Exploring a minibinder for pyridoxine/pyridoxamine 5'-phosphate oxidase

The target is pyridoxine/pyridoxamine 5'-phosphate oxidase from Micrococcales.

Target sequence: MTLDPQDRAAIAAHVREEGRGIVATVTPDGEPEAALVGITALDDGTLIFNVVPWARKLANIEANGRAAVVVGTTARVSVQFEGAATITEGDEAEHFAAEFERLMPGSKSRYEGYEVVVVRPEWLRVYDVSHRPPLVVEAAW

Starting binder sequence: MYSKEMVIFYIDDFLGPEFAESVAKIDATLGGKEEVSKEDIVAAVRKNLMPLDAQNTINNLFN

Backbone model:
Amino acid sequence: MTLDPQDRAAIAAHVREEGRGIVATVTPDGEPEAALVGITALDDGTLIFNVVPWARKLANIEANGRAAVVVGTTARVSVQFEGAATITEGDEAEHFAAEFERLMPGSKSRYEGYEVVVVRPEWLRVYDVSHRPPLVVEAAW
Amino acid sequence: MYSKEMVIFYIDDFLGPEFAESVAKIDATLGGKEEVSKEDIVAAVRKNLMPLDAQNTINNLFN
């Protein structure tokens, strides 16, 4: 059974099951950078991850508000996301930090120093090697 | 220089409870310092974690 890229809740459940992803960002000068993060998703497809205050990706997101994410690099199903990235503040940050802690038991998202970043995907690709040949399906969100 | 306390907190949070013993060893390797250099953090992480876990932790912490 292949994940349906139009089924946001199913995609989000896969992200939650994997729990880690690679986030790609671009420097103000156009250079690509990537980092491993703990990551979860809301059923509407919003991705959430925490960032330490000195992380290079914060400056990158501040400069251009974009990120790509890959989840499931060691699974039979991987998902590539592209979309808008936001460093949350105030009540919004408190909300998403609380959601992260709810979805990732033991997480300390609400503790001092973390920045809470959300990615709202606009496009995704599901690559499923459970089939022969592998299935590749895409969607716009 | 980085606050040792904050660095240990972030490493512990990233790795999770299954790595509590390893995190304690990283903390001990860094000693009683209040601040630590990136080089010392990298060395302490590499000393006390299997190679893949160390690489992932360093990548998460600094990138």

All structures here are computed models of the binder with its target, and all binding outcomes are predictions drawn from them, not measurements.

What does Y2V/D13W/F14E do to the starting binder, our first baseline? Its Tyr2 rests against the target's Trp54, Asp13 hydrogen bonds to target Tyr114 and the Lys108 backbone, and Phe14 lies against target Arg20 and Leu36. Predicted affinity decreases sharply, and the variant cannot be placed reliably on the target. Losing both polar and aromatic contacts is a likely cause, though no single substitution can be blamed.

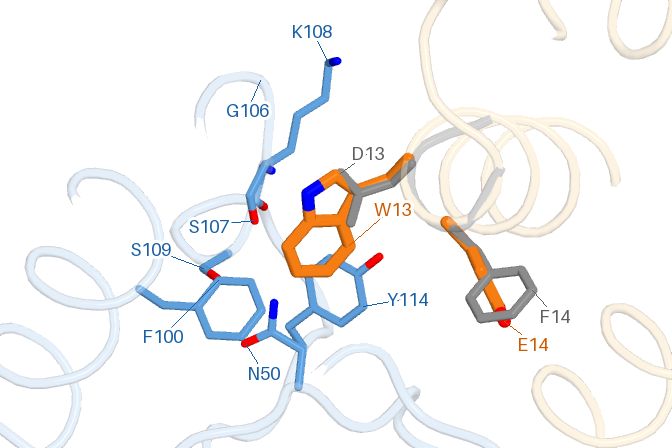
D13W and F14E overlaid on the earlier pose near target Lys108 and Tyr114, with old side chains gray, new ones orange and target residues blue. These views use one predicted model apiece and draw its polar contacts as dashes; the discussion ignores those that don't recur across predictions.

How does F9T fare? Phe9, in the binder's first helix, touches the target's Lys108 and Tyr111. Predicted binding is improved, and this variant becomes the baseline. Thr9 keeps only the contact with Tyr111, which binder Met6 and Tyr10 now reach too. A smaller side chain may let the helix settle more closely around that ring.

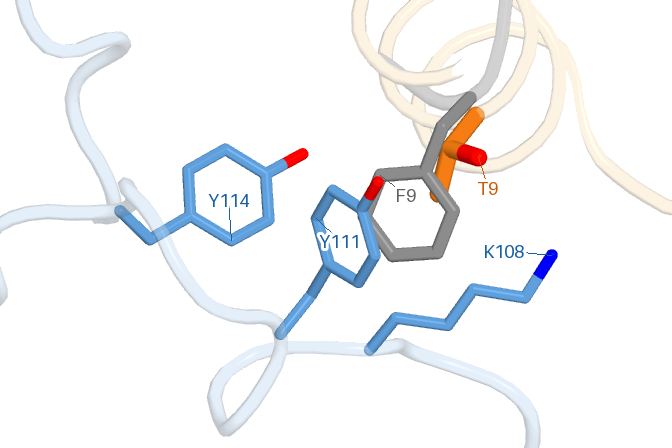
F9T beside target Lys108, Tyr111 and Tyr114.

What about M6F, a helical turn away? The binder's Met6 leans on target Tyr111. Computed binding goes down, and no dependable bound arrangement emerges. A rigid ring may fit poorly where a flexible chain could adapt.

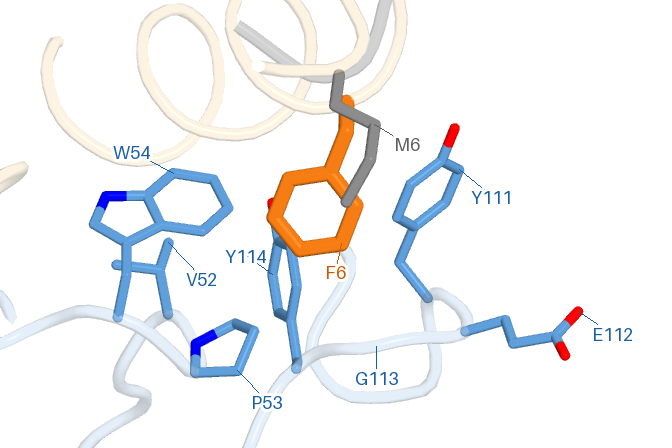
M6F among target Pro53, Trp54, Tyr111 and Glu112.

Does V7A make a difference? Binder Val7 sits against the target's Trp54. The substitution is predicted to diminish binding. Ala7 still touches Trp54, and binder Glu5 and Met6 gain contacts, but binder Tyr10 loses its packing with target Pro53, Trp54 and Tyr111. Valine's bulk may help hold the helix where Tyr10 fits best.

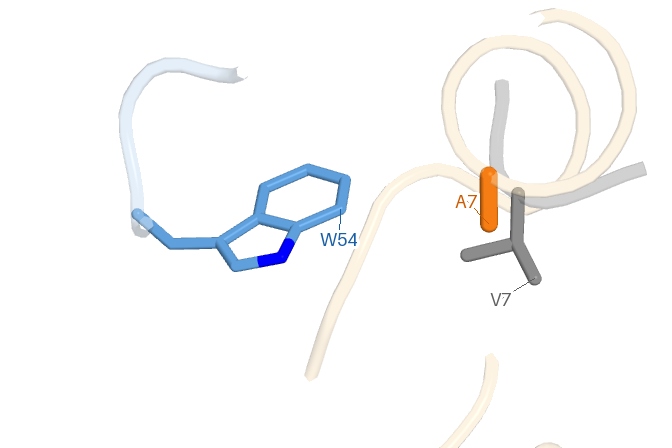
V7A next to target Trp54.

What follows from Y2N? Tyr2, in the binder's opening loop, also meets target Trp54. Predicted affinity decreases. Asn2 only grazes the tryptophan, and some contacts shift near the binder's other end. The small polar amide probably cannot replace the broad surface of a ring.

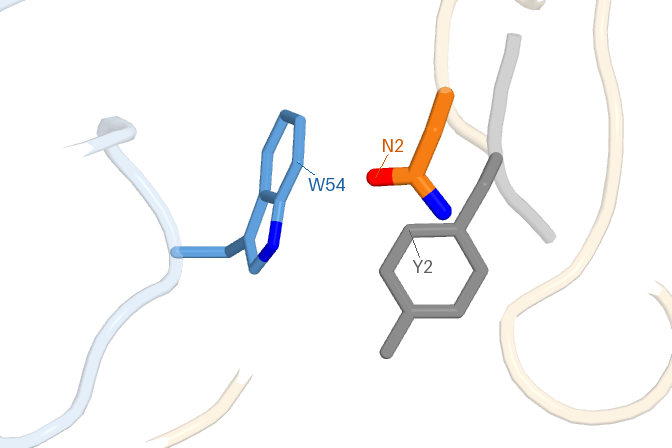
Y2N alongside target Trp54.

How does the binder's fourth helix respond to N59Y? Its Asn59 hydrogen bonds to the backbone of target Leu36. The change is predicted to be severely damaging, and the model finds no convincing placement. Tyrosine may simply be too large to sit so near the target's main chain.

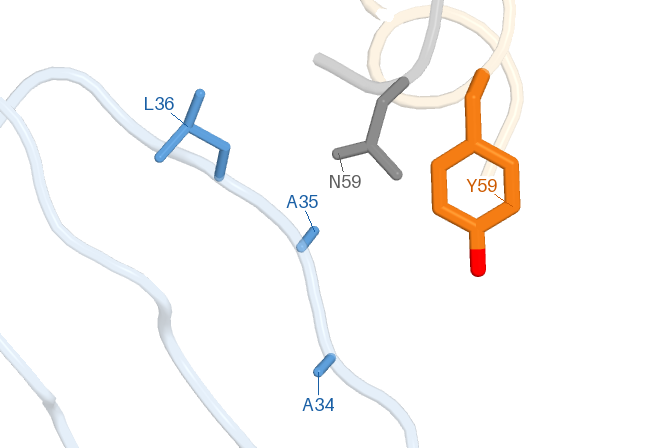
N59Y near target Ala34, Ala35 and Leu36.

And L61M, in the same helix? Binder Leu61 presses against target Trp54 and hydrogen bonds to it through its own backbone. Computed binding goes up, so the substitution joins the baseline. Met61 keeps both interactions, binder Phe62 now reaches Trp54, and binder Thr9 gains a hydrogen bond to target Tyr111, although binder Asn63 loses one to target Lys57. Unbranched methionine plausibly allows a snugger fit around the tryptophan.

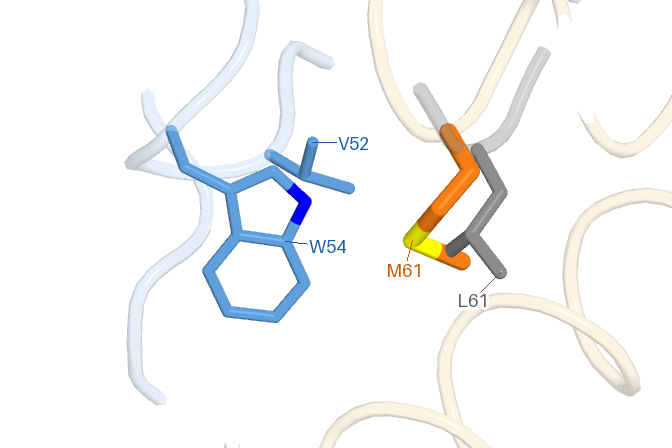
L61M with target Val52 and Trp54.

What happens with T9F/E34K/M61L? In the binder, Thr9 bonds to target Tyr111, Met61 lies on target Trp54, and the loop residue Glu34 has no lasting partner on the target. Predicted binding is greatly reduced. Phe9 touches target Lys108 again but cannot supply threonine's hydrogen bond, and while Leu61 stays on Trp54, binder Phe62 leaves it. Undoing both earlier gains probably explains much of the drop, though a role for E34K cannot be excluded.

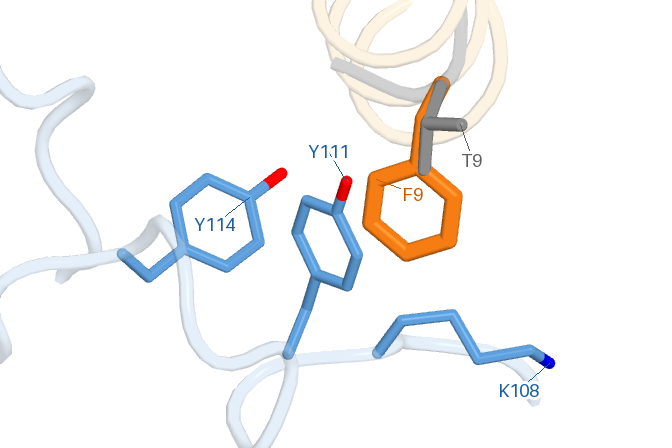
T9F near target Lys108, Tyr111 and Tyr114.

What is the effect of Y10L? Binder Tyr10 nestles among the target's Val52, Pro53, Trp54, Tyr111 and Tyr114 and hydrogen bonds to the backbone of target Glu112. Predicted affinity decreases steeply. Leu10 retains much of the packing but loses Pro53 and the Glu112 bond, and the hydrogen bonds from binder Thr9 and Asn59 disappear too. The site seems to need tyrosine's reach and hydroxyl as well as a hydrophobic surface.

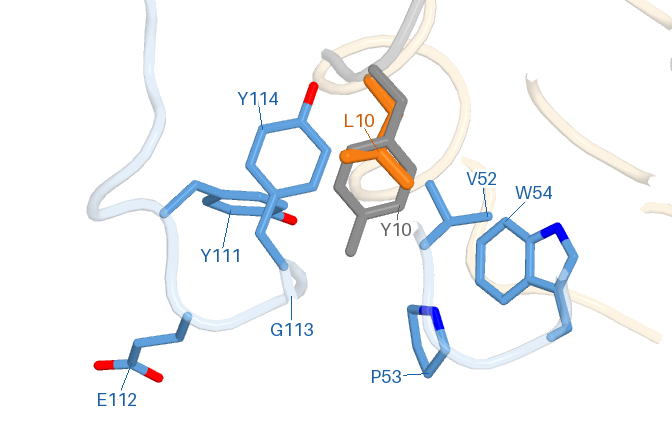
Y10L surrounded by target Val52, Pro53, Trp54, Tyr111, Glu112 and Tyr114.

How does Y2W compare with the baseline? The binder's Tyr2 has target Trp54 as its partner. Computed binding goes down. Trp2 maintains that contact and binder Asn60 gains a backbone bond to target Lys57, but binder Thr9 loses its hydrogen bond to target Tyr111. The larger ring may nudge the first helix out of position.

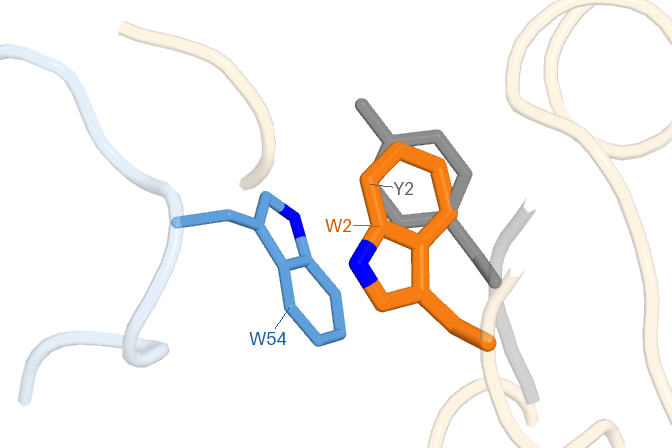
Y2W beside target Trp54.

What does T9H bring? Binder Thr9 both touches and hydrogen bonds to target Tyr111. This variant is predicted to diminish binding markedly. His9 contacts target Lys108 and Tyr111 without the hydrogen bond, just as phenylalanine does. Taken together, the variants suggest that a ring suits this position less well than a small side chain.

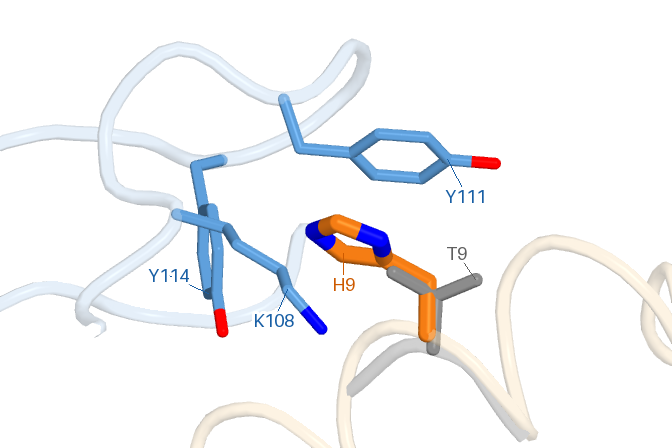
T9H with target Lys108, Tyr111 and Tyr114.

Where does Y2I lead? Again, the contact in question is binder Tyr2 against target Trp54. Predicted binding is reduced. Ile2 still meets Trp54, but binder Met6 takes over from Tyr10 on target Pro53 and Trp54, and the binder's Thr9 hydrogen bond is lost. With asparagine and tryptophan also falling short, tyrosine's particular shape seems to matter.

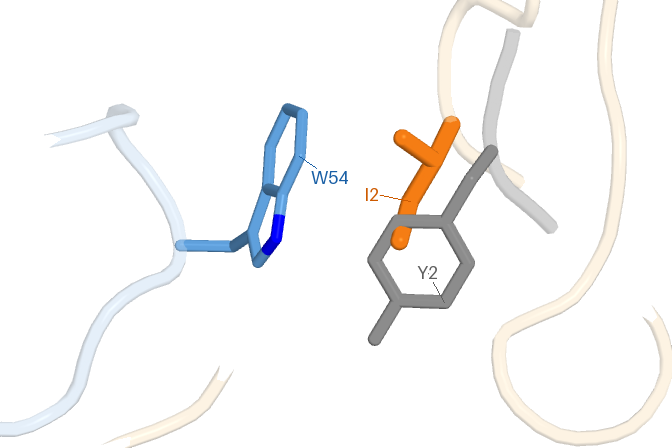
Y2I next to target Trp54.

What comes of F14P? Binder Phe14 lies across target Arg20 and Leu36, and its backbone hydrogen bonds to Arg20. Computed binding goes down drastically, leaving no trustworthy model of the complex. Proline removes the aromatic ring and lacks the backbone NH used in helical hydrogen bonding, so it may disturb both packing and local shape.

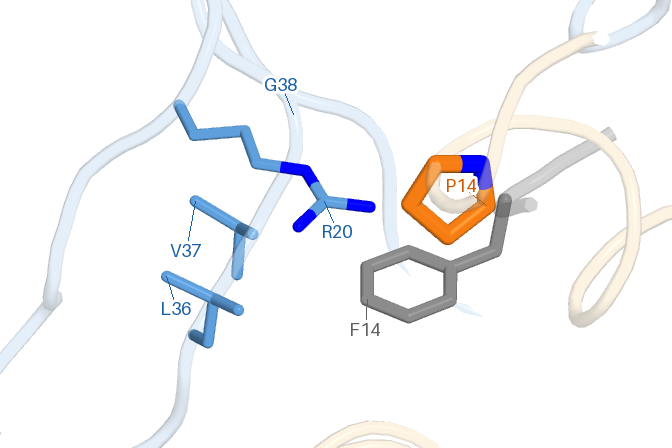
F14P near target Arg20, Leu36 and Val37.

And F14Y? This adds a hydroxyl to the binder ring that touches target Arg20 and Leu36. The substitution is predicted to be highly damaging. Tyr14 holds on to Arg20 but loses Leu36. Further along, binder Met6 replaces Tyr10 against target Pro53 and Trp54, and binder Thr9 loses its hydrogen bond. The hydroxyl may be hard to accommodate by the nonpolar leucine, shifting the whole helix.

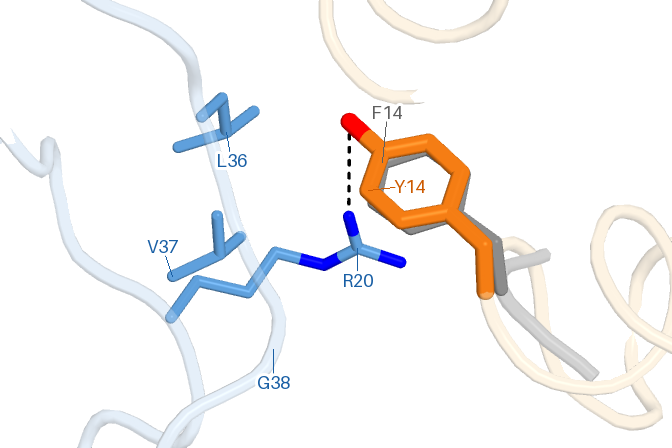
F14Y near target Arg20, Leu36 and Val37.

How does the combination M6K/M50S/L52E perform? Binder Met6 touches target Tyr111, whereas the binder's Met50, in a loop, and Leu52, in the fourth helix, make no consistent contact. Predicted affinity increases substantially, and all three substitutions enter the baseline. Lys6 reaches target Glu112 as well as Tyr111, while Ser50 and Glu52 stay off the interface. The backbones of binder Asn60 and Phe62 gain hydrogen bonds to target Lys57 and Arg56, respectively, and binder Asn59 loses its bond to target Leu36. A flexible, positive side chain near a glutamate is an appealing explanation, but the other two substitutions may share the credit.

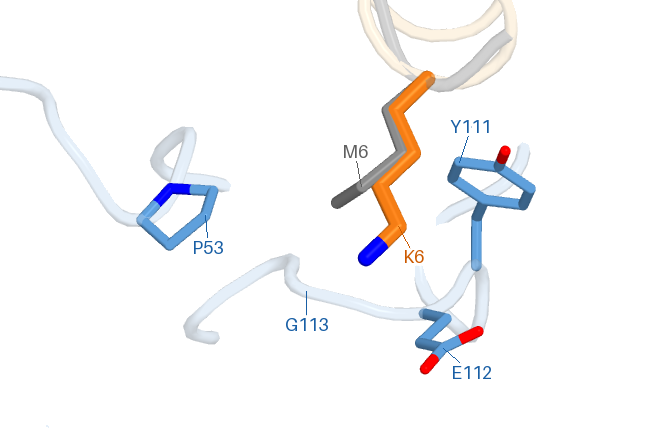
M6K beside target Pro53, Tyr111 and Glu112.

What results from V7I/D13G/F62N? Binder Val7 and Phe62 both touch target Trp54, Phe62 also shares a backbone bond with target Arg56, and binder Asp13 bonds to target Lys108 and Tyr114. Predicted binding is strongly reduced, with no clear docking position. Glycine removes aspartate's hydrogen bonds and may loosen the helix, and asparagine gives up an aromatic surface, but the three effects cannot be separated.

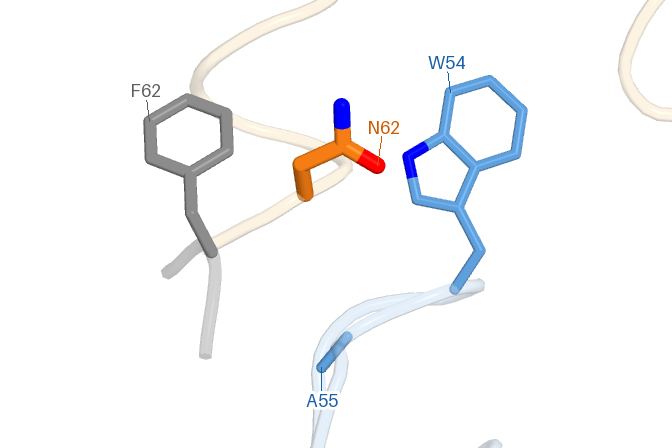
F62N by target Trp54 and Ala55.

Does V42K alter anything? Val42, in the binder's third helix, has no persistent contact with the target. Predicted binding is essentially unchanged, and the baseline keeps valine. Lys42 does not engage the target either, which probably explains the result.

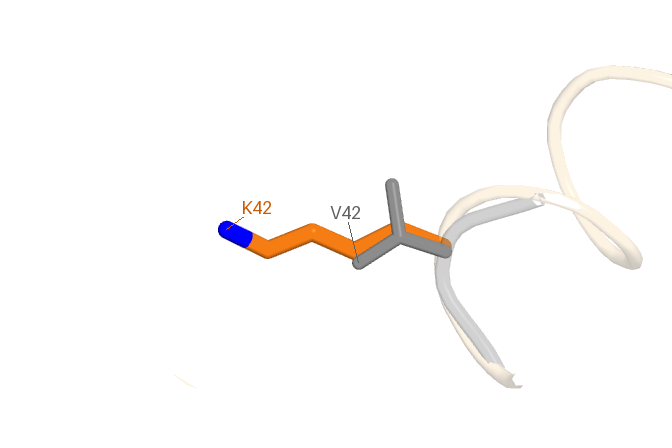
V42K, with no target residue near enough to show.

How does Y10H/N59L/F62Y turn out? Binder Tyr10 occupies the site between target Trp54 and Tyr114, binder Asn59 touches target Ala35, and binder Phe62 meets target Trp54 and Arg56. Computed binding goes down heavily, and the variant's position on the target is uncertain. Earlier losses at binder positions 10 and 59 make those changes plausible suspects, although none of these substitutions is tested alone.

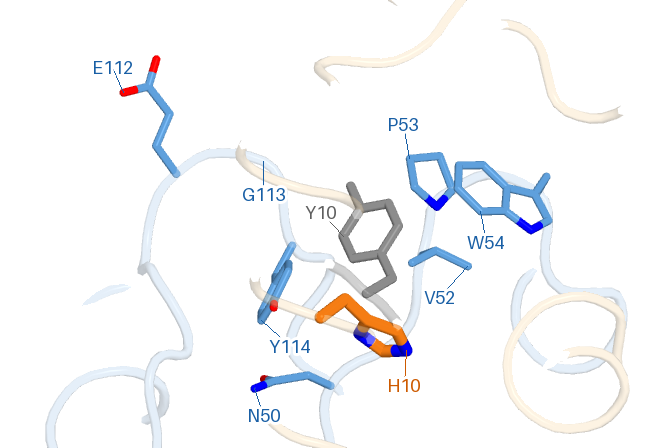
Y10H among target Val52, Pro53, Trp54, Glu112 and Tyr114.

What about A28E? Ala28 sits in the binder's second helix, without a regular partner on the target. The substitution is predicted to be tolerated, with about the same binding, and is not carried forward. Glu28 also stays clear of the target, so its charge presumably matters little.

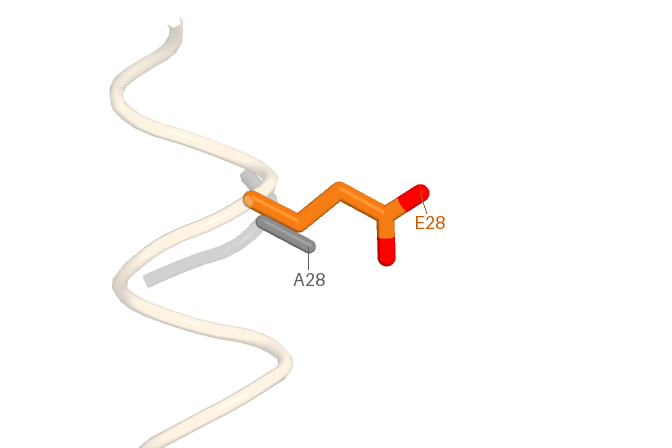
A28E, with no target residue within drawing range.

The best design overall carries M6K/F9T/M50S/L52E/L61M. Its predicted binding is greatly improved over the start, and its interface is modeled with confidence.

Final binder sequence: MYSKEKVITYIDDFLGPEFAESVAKIDATLGGKEEVSKEDIVAAVRKNLSPEDAQNTINNMFN

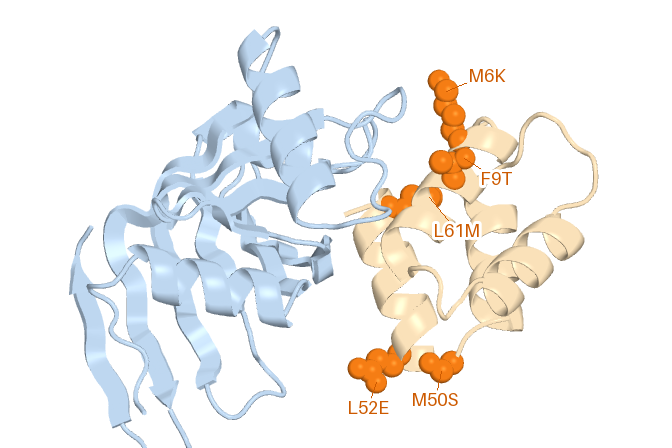
The final complex, with the target pale blue, the binder pale orange and side chains that differ from the start as orange spheres.

For this target, the predictions favor an interface carried by the binder's first and fourth helices. On the first, they favor tyrosine at position 10, packing between target Trp54 and Tyr114 and bonding to the Glu112 backbone, and phenylalanine at 14 against target Arg20 and Leu36. Small, hydroxyl-bearing threonine at 9 suits target Tyr111. Flexible lysine at 6 fits beside target Glu112, though its support comes only from a combined variant. Acidic side chains complete this face in the final model, where binder Asp12 forms a salt bridge with target Lys108 and binder Asp13 bonds to target Tyr114 and the Lys108 backbone.

Around the target's Trp54, the predictions favor closely fitted hydrophobic groups from the binder: tyrosine at 2, valine at 7 and methionine at 61, joined by Phe62. The binder's asparagines at 56, 59, 60 and 63 offer compact polar side chains along target Ala35, Leu36, Arg56 and Lys57. The changes to avoid in the binder are rings at 6, 9 or 59, trimming Val7 or Tyr10, replacing Tyr2, and proline or even tyrosine at 14. Added charges at 28 and 42, away from the interface, leave predicted binding about where it is.